# Shaping a minibinder for GZ22_09360

The target is GZ22_09360, a UPF0178 family protein from Bacillaceae. Its binding site is a mostly helical surface that mixes hydrophobic and charged side chains.

Target sequence: MKSHNPIVYVDADSCPVKQEIVSTCAAYHVPVQFVTTINHLSSDSDASWVVLDPVDQAVDWYILNHITPGSCVVTQDLALATLLTVKGVSVITPRGELITEEDADEILLRKHMRIQNQRQGKRIKGPSKLTAADRRRFLTIFSSYCRKMQESDESC

Starting minibinder, 88 residues: NAQRLANAVADAFSAGDVEGWRKAIADLIRYQRDQMGKMKKYISDAFEKGPKTKAYRRILRAEAKEIIKRMDEFFAVSDRGEEFLAAQ

The two are predicted to dock like this:
């Protein structure tokens, strides 16, 4: 019957790779939805945006309520990623990590250990500054995922 | 508590009370968001302070599955409510 139209959802409140997402999704003709509670949007009028009331968990609830299996979410929120993988949704982090239901336990455990080690070192997290290697890894993983989405959608 | 909210939706629907129904749906959505927030906090605490065992991760994911199951039930009620509002 009719296949799902795959959609990429972006947890946009602190996403540092927005331009990379827009460019890649345009290149592969993959629909993307940026979801935010921040009213101050300066330059991204070309992307599809949903701006929500700034209530607790608004972005997370919106994404979980609208997402379907086979779709992809870009977020650095590990708790949200855990819930999404339980729902069978793939997550790509801005640092280029693909988390799926099949490998979520292992990947999230490694992140769990990293968080505890940083607490021991008394180090302030600064995830807003990605390295060039991080951006390349994200582009590689995200482009591969978008290509697969494009191939699945077009083969109907 | 979810049962009380679901009953309020059904009661408003039976009475033809559009405003009561709209409020009951909003209350259900707010409750669902609250339950999800509690689960996210639980997961975040597990990442920060929890045991690093396979058994604990299995429990955490089982609890997440239960919350997701309840969210899916609420989504079905919300979809029915949107159909009701569109018919008005």
């Amino acid at each position: 019957m009719k296949s799902h139209n795959p959609i990429v959802y972006v947890d946009a409140d602190s996403c540092p790779v927005k331009q990379e997402i827009v460019s890649t999704c345009a290149a592969y003709h993959v629909p993307v939805q940026f979801v935010t509670t921040i009213n101050h949007l300066s330059s991204d009028s070309d992307a599809s945006w949903v701006v929500l009331d700034p209530v607790d968990q608004a972005v997370d609830w919106y994404i979980l309520n609208h997402i379907t299996p086979g779709s992809c979410v870009v977020t650095q929120d590990l708790a949200l990623a855990t819930l999404l993988t339980v729902k069978g949704v793939s997550v790509i982090t801005p640092r280029g990590e693909l988390i799926t239901e099949e490998d979520a336990d292992e990947i999230l455990l490694r992140k769990h250990m990293r968080i505890q080690n940083q607490r021991q070192g008394k180090r302030i997290k600064g995830p807003s500054k990605l390295t060039a290697a991080d951006r390349r890894r994200f582009l590689t993983i995200f482009s591969s995922y978008c290509r697969k989405m494009q191939e699945s959608d077009e083969s109907c | 508590n979810a049962q009380r909210l679901a009953n309020a939706v059904a009661d408003a629907f039976s009475a033809g009370d559009v405003e009561g129904w709209r409020k009951a749906i909003a209350d259900l959505i707010r409750y669902q968001r609250d339950q999800m927030g509690k689960m996210k906090k639980y997961i975040s605490d597990a990442f920060e302070k929890g045991p690093k065992t396979k058994a604990y991760r299995r429990i955490l994911r089982a609890e997440a599955k239960e919350i997701i199951k309840r969210m899916d039930e609420f989504f079905a009620v919300s979809d029915r409510g949107e159909e009701f509002l569109a018919a008005q």

All structures and binding outcomes here are computed, and none comes from an experiment. The binder meets the target with its second and third helices. Each round mutates the template, meaning the best design so far, and is judged against it.

## 1. What does D72W do to binding?

D72W is predicted to diminish binding. In helix 3, the binder's D72 forms a salt bridge with target K87. Tryptophan replaces that charge with a bulky ring, a plausible cost, though the variant cannot be placed reliably on the target.

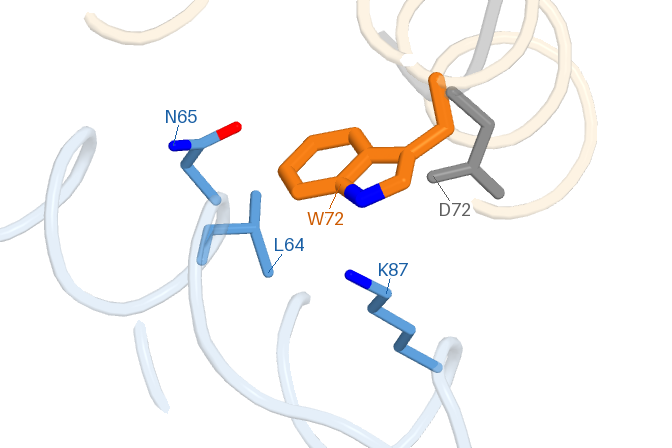
D72W, with the old side chain gray, the new one orange, and target L64, N65 and K87 blue. In every panel, a dashed line is a polar contact in that particular model; the description keeps to bonds found in a majority of the models.

## 2. How does M36I fare?

The M36I variant is predicted to bind more tightly and becomes the template. In helix 2, methionine rests against target Q57, D60, W61 and L64, and isoleucine keeps all but Q57. With no contacts gained, the benefit may come from a less flexible hydrophobic side chain.

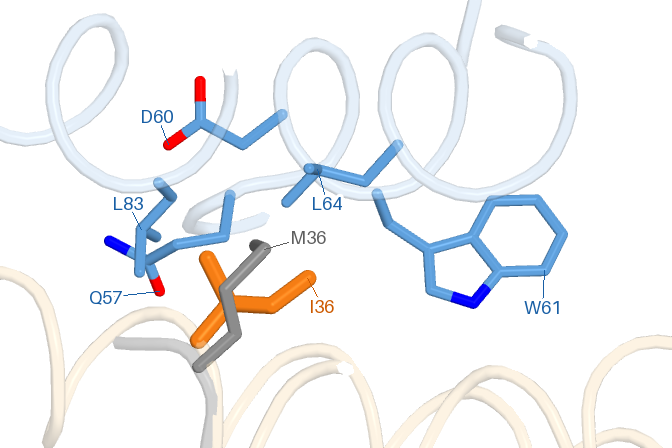
M36I beside target Q57, D60, W61 and L64.

## 3. What follows from F75Y?

F75Y is expected to leave affinity about the same, so the template stands. The new hydroxyl hydrogen-bonds to the backbone of target N65, and the residue also reaches target H66. Elsewhere, binder E48 loses a salt bridge to target R119, perhaps offsetting those gains.

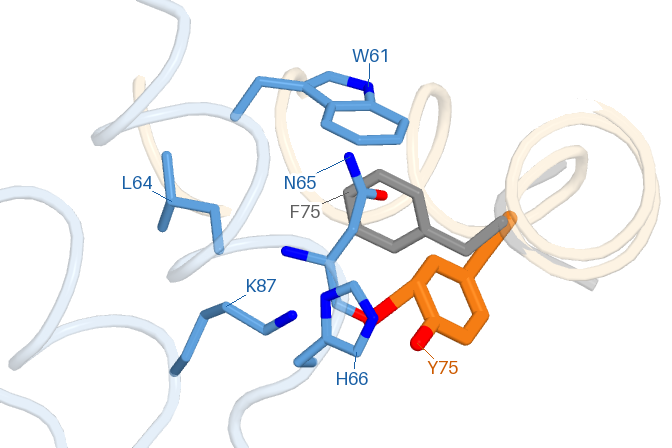
F75Y near target L64, N65 and H66.

## 4. What about F47Y?

F47Y is computed to be favorable and is carried forward. Phenylalanine lies against target L78, L108 and H112. Tyrosine trades L78 for L109 and loses a backbone hydrogen bond to H112, but forms a hydrogen bond with target D105. Binder R57 takes over R61's salt bridge to D105, and binder K65 pairs with target E101, so the benefit may be spread across this region.

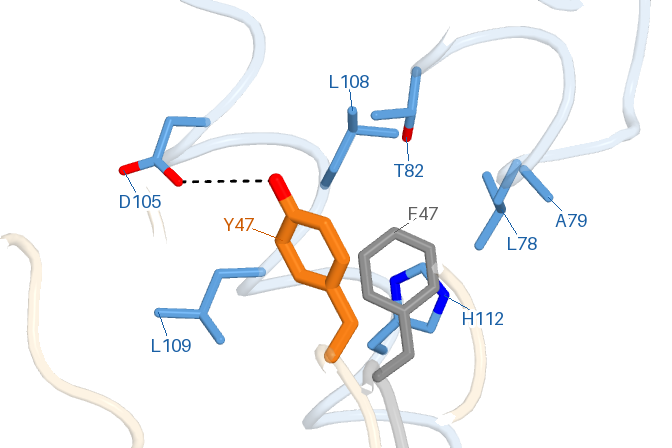
F47Y among target D105, L108, L109 and H112.

## 5. How does the binder respond to R61P?

R61P is expected to reduce affinity sharply. Binder R61 hydrogen-bonds to target T85 and leans on V86, whereas the proline variant has no dependable placement. Proline cannot supply that bond and probably distorts helix 3.

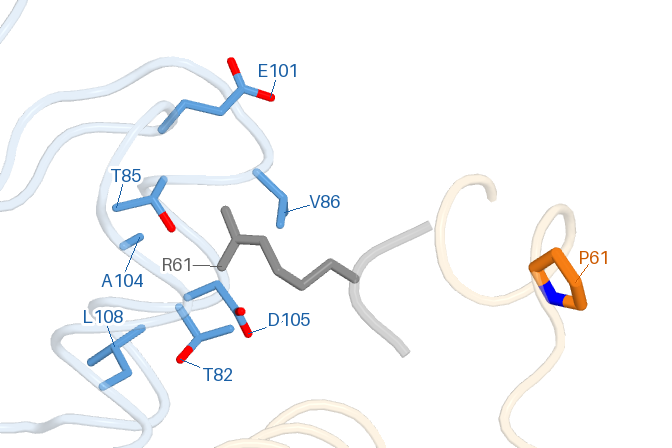
R61P laid onto the template's pose, near target T85, V86 and D105.

## 6. What happens with R61V?

This variant is predicted to bind far more weakly. Valine only grazes target V86 and D105, the hydrogen bond to target T85 disappears, and binder Y47 and R57 lose contact with target L109. A short, nonpolar side chain seems unable to stand in for arginine.

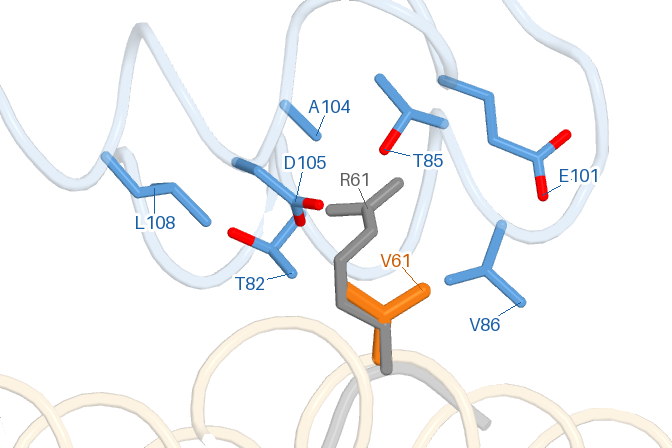
R61V beside target T85, V86 and D105.

## 7. What is the effect of R61S+F75I?

The pair is computed to be strongly unfavorable. In the template, R61 engages target T85 and V86, while F75 covers target L64 and N65. The variant's contacts are too uncertain to read. Losing arginine could suffice, judging by rounds 5 and 6, but the two effects cannot be separated.

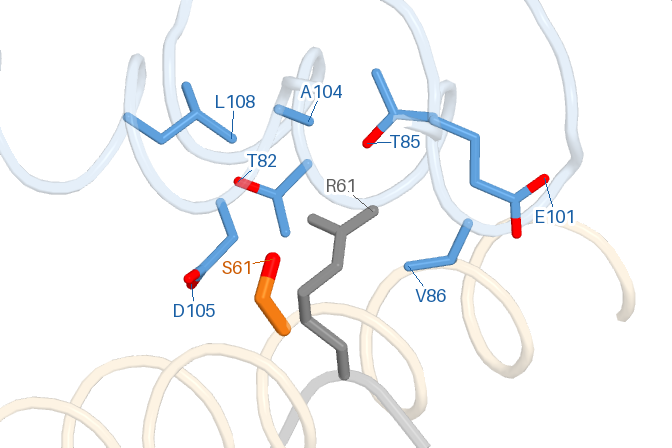
R61S overlaid on the template's pose, with target T85, V86 and D105.

## 8. Does I67F change the picture?

I67F is predicted to boost binding and joins the template. Isoleucine at this helix 3 position makes no lasting target contact, while phenylalanine reaches target L83. Binder I43 also regains contact with target A79. The larger ring likely fills out this hydrophobic patch.

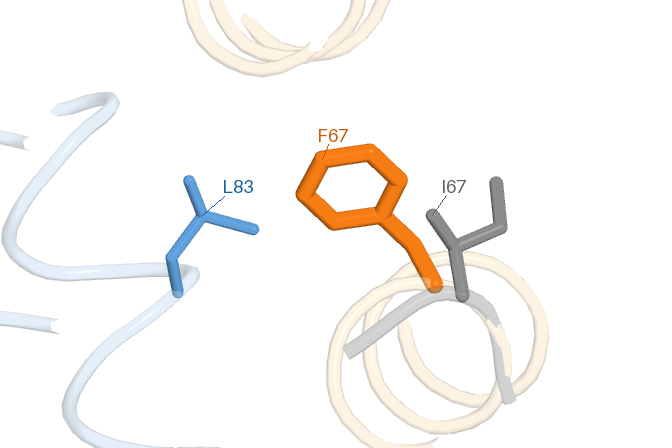
I67F next to target L83.

## 9. How does A64G+F67M compare?

A64G+F67M is expected to reduce affinity. Alanine sits against target V86, but glycine only brushes V86 and L83. Methionine keeps the ring's contact with target L83, and other contacts shift both ways. Glycine may loosen the helix or methionine may fit less snugly, but neither is tested alone.

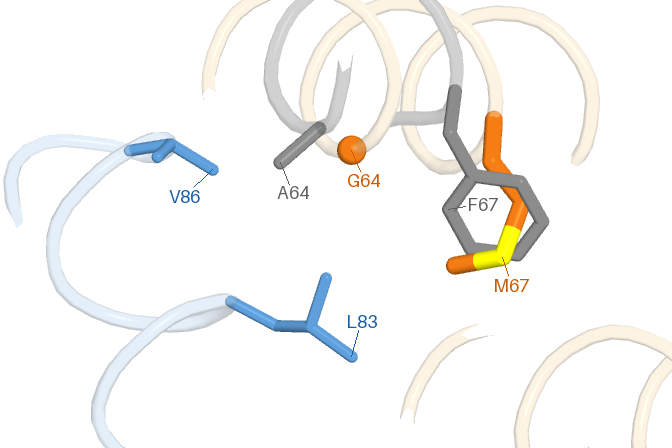
A64G+F67M beside target L83 and V86.

## 10. What comes of K40Y+R61K?

Together they are predicted to diminish binding greatly, and no trustworthy bound structure emerges. Binder K40 forms salt bridges with target D60 and D77, which neutral tyrosine cannot make. Lysine at binder position 61 keeps the charge but may miss arginine's hydrogen bond to target T85. Either mutation, or both, could be responsible.

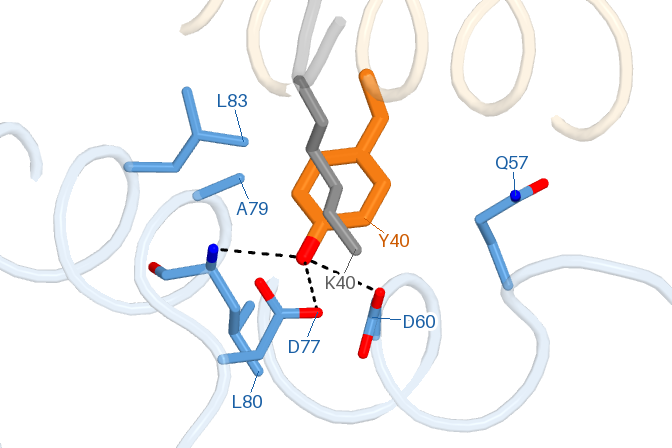
K40Y near target D60, D77 and A79.

## 11. Does E48Q matter?

E48Q is computed to be roughly neutral and is not kept. Glutamate makes a salt bridge to target R119 and a backbone hydrogen bond to Q116, while glutamine rests on target H112 instead. That salt bridge appears dispensable.

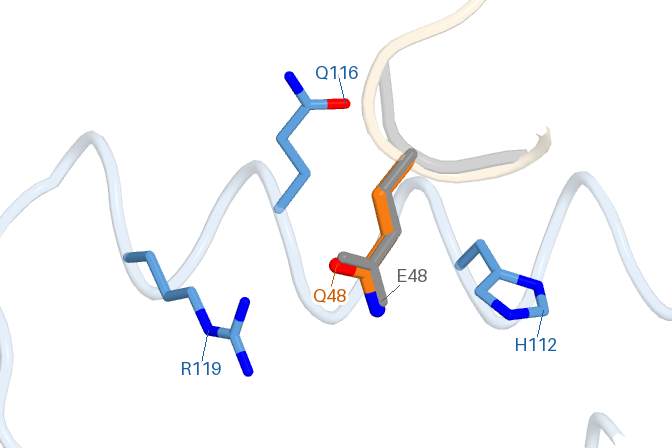
E48Q with target H112, Q116 and R119.

## 12. Where does Q32W lead?

Predicted binding hardly moves with Q32W, and the template stays. Glutamine touches and hydrogen-bonds to target W61, which tryptophan merely skims. Binder M71 and F75 gain contacts with target L64 and W61, respectively, possibly balancing losses here and elsewhere.

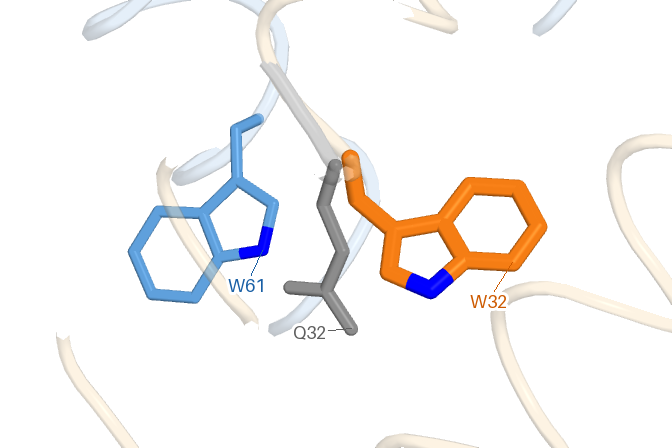
Q32W beside target W61.

## 13. How does K40R perform?

K40R is expected to leave affinity essentially unchanged and is not adopted. Arginine preserves lysine's salt bridges to target D60 and D77 and its contact with A79, suggesting that either positive side chain suits this acidic spot.

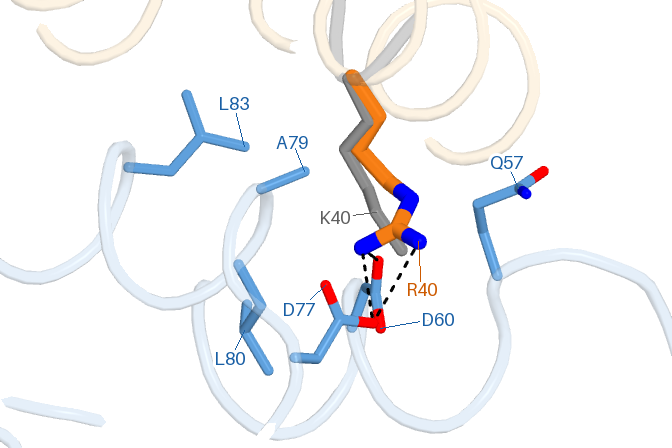
K40R near target D60, D77 and A79.

## 14. What does W21L+F74L do?

W21L+F74L is expected to enhance affinity, and both mutations enter the template. Neither position, in helices 2 and 3 respectively, holds a steady target contact before or after. Binder F75 gains contact with target W61, while binder R61 loses contact with target D105. These shifts do not clearly explain the result, and neither mutation can be credited alone.

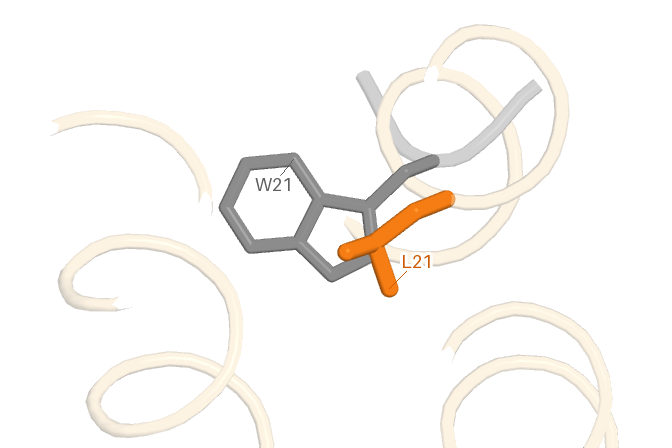
W21L, with no target residue close enough to draw.

## 15. How does R61P behave in this template?

R61P is again computed to be highly unfavorable. Arginine still engages target T85 and V86, and the proline variant again lacks a reliable pose. The likely costs remain a lost hydrogen bond and a disturbed helix.

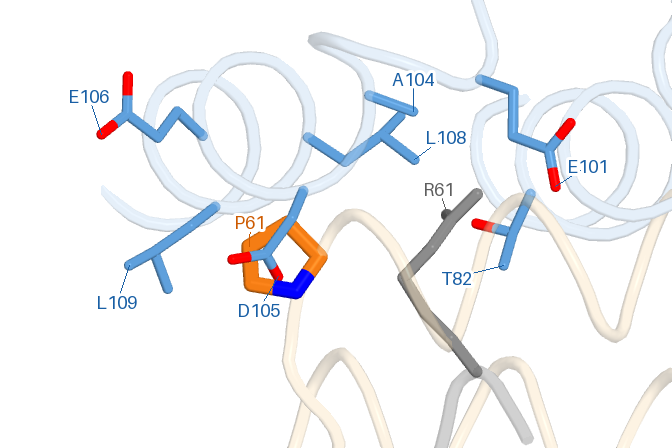
R61P laid onto the template's pose, near target T82, E101 and D105.

## 16. What results from I43S+K52T?

This variant is predicted to bind about as tightly as the template, which is retained. Isoleucine contacts target A79, T82 and L83, whereas serine scarcely reaches T82. In the binder's loop, threonine settles against target L109, which lysine only grazes. The two effects may cancel.

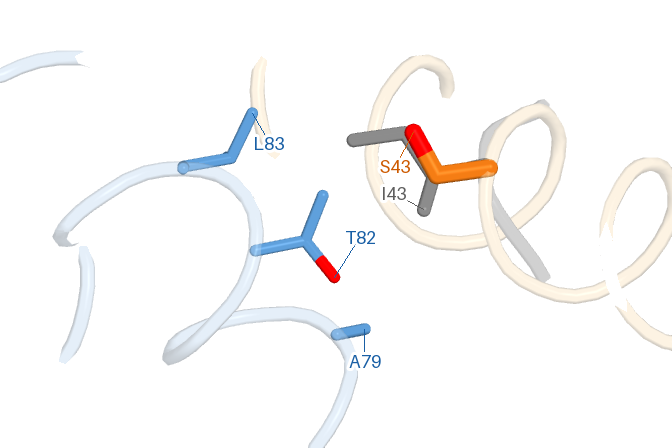
I43S beside target A79, T82 and L83.

## What this target wants from a binder

The best design comes from round 14, carries W21L+M36I+F47Y+I67F+F74L, and is predicted to bind far more tightly than the start, with a confidently modelled interface.

Final sequence: NAQRLANAVADAFSAGDVEGLRKAIADLIRYQRDQIGKMKKYISDAYEKGPKTKAYRRILRAEAKEFIKRMDELFAVSDRGEEFLAAQ

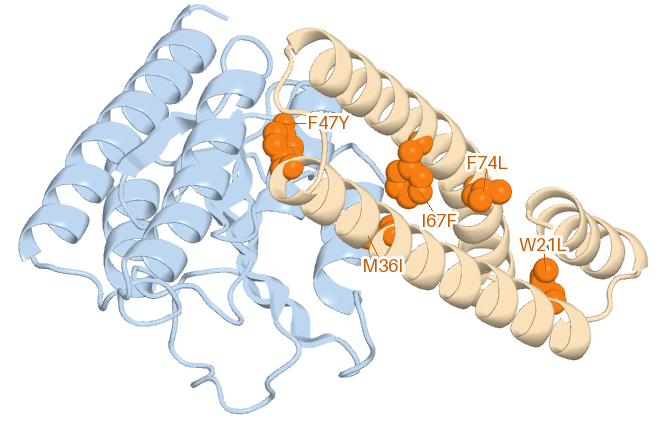
The final complex, with the target pale blue, the binder pale orange, and side chains that differ from the start as orange spheres.

The predictions favor covering the target's hydrophobic patches with well-fitted side chains: isoleucine at binder position 36 against target W61 and L64, phenylalanine at 67 against target L83, and tyrosine at 47 against target L108, L109 and H112. Binder position 75 accepts phenylalanine or tyrosine. Leucines at 21 and 74 are favored as a pair, without steady target contacts of their own.

Among polar positions, the predictions favor arginine at binder position 61, bonded to target T85, since every variant replacing it fares far worse. They also support lysine or arginine at 40, facing target D60 and D77, and aspartate at 72, facing target K87. Binder positions 32 and 48 appear more forgiving.

The changes to avoid, as modelled, are proline or valine at 61, tryptophan at 72, and the combinations R61S+F75I, A64G+F67M and K40Y+R61K.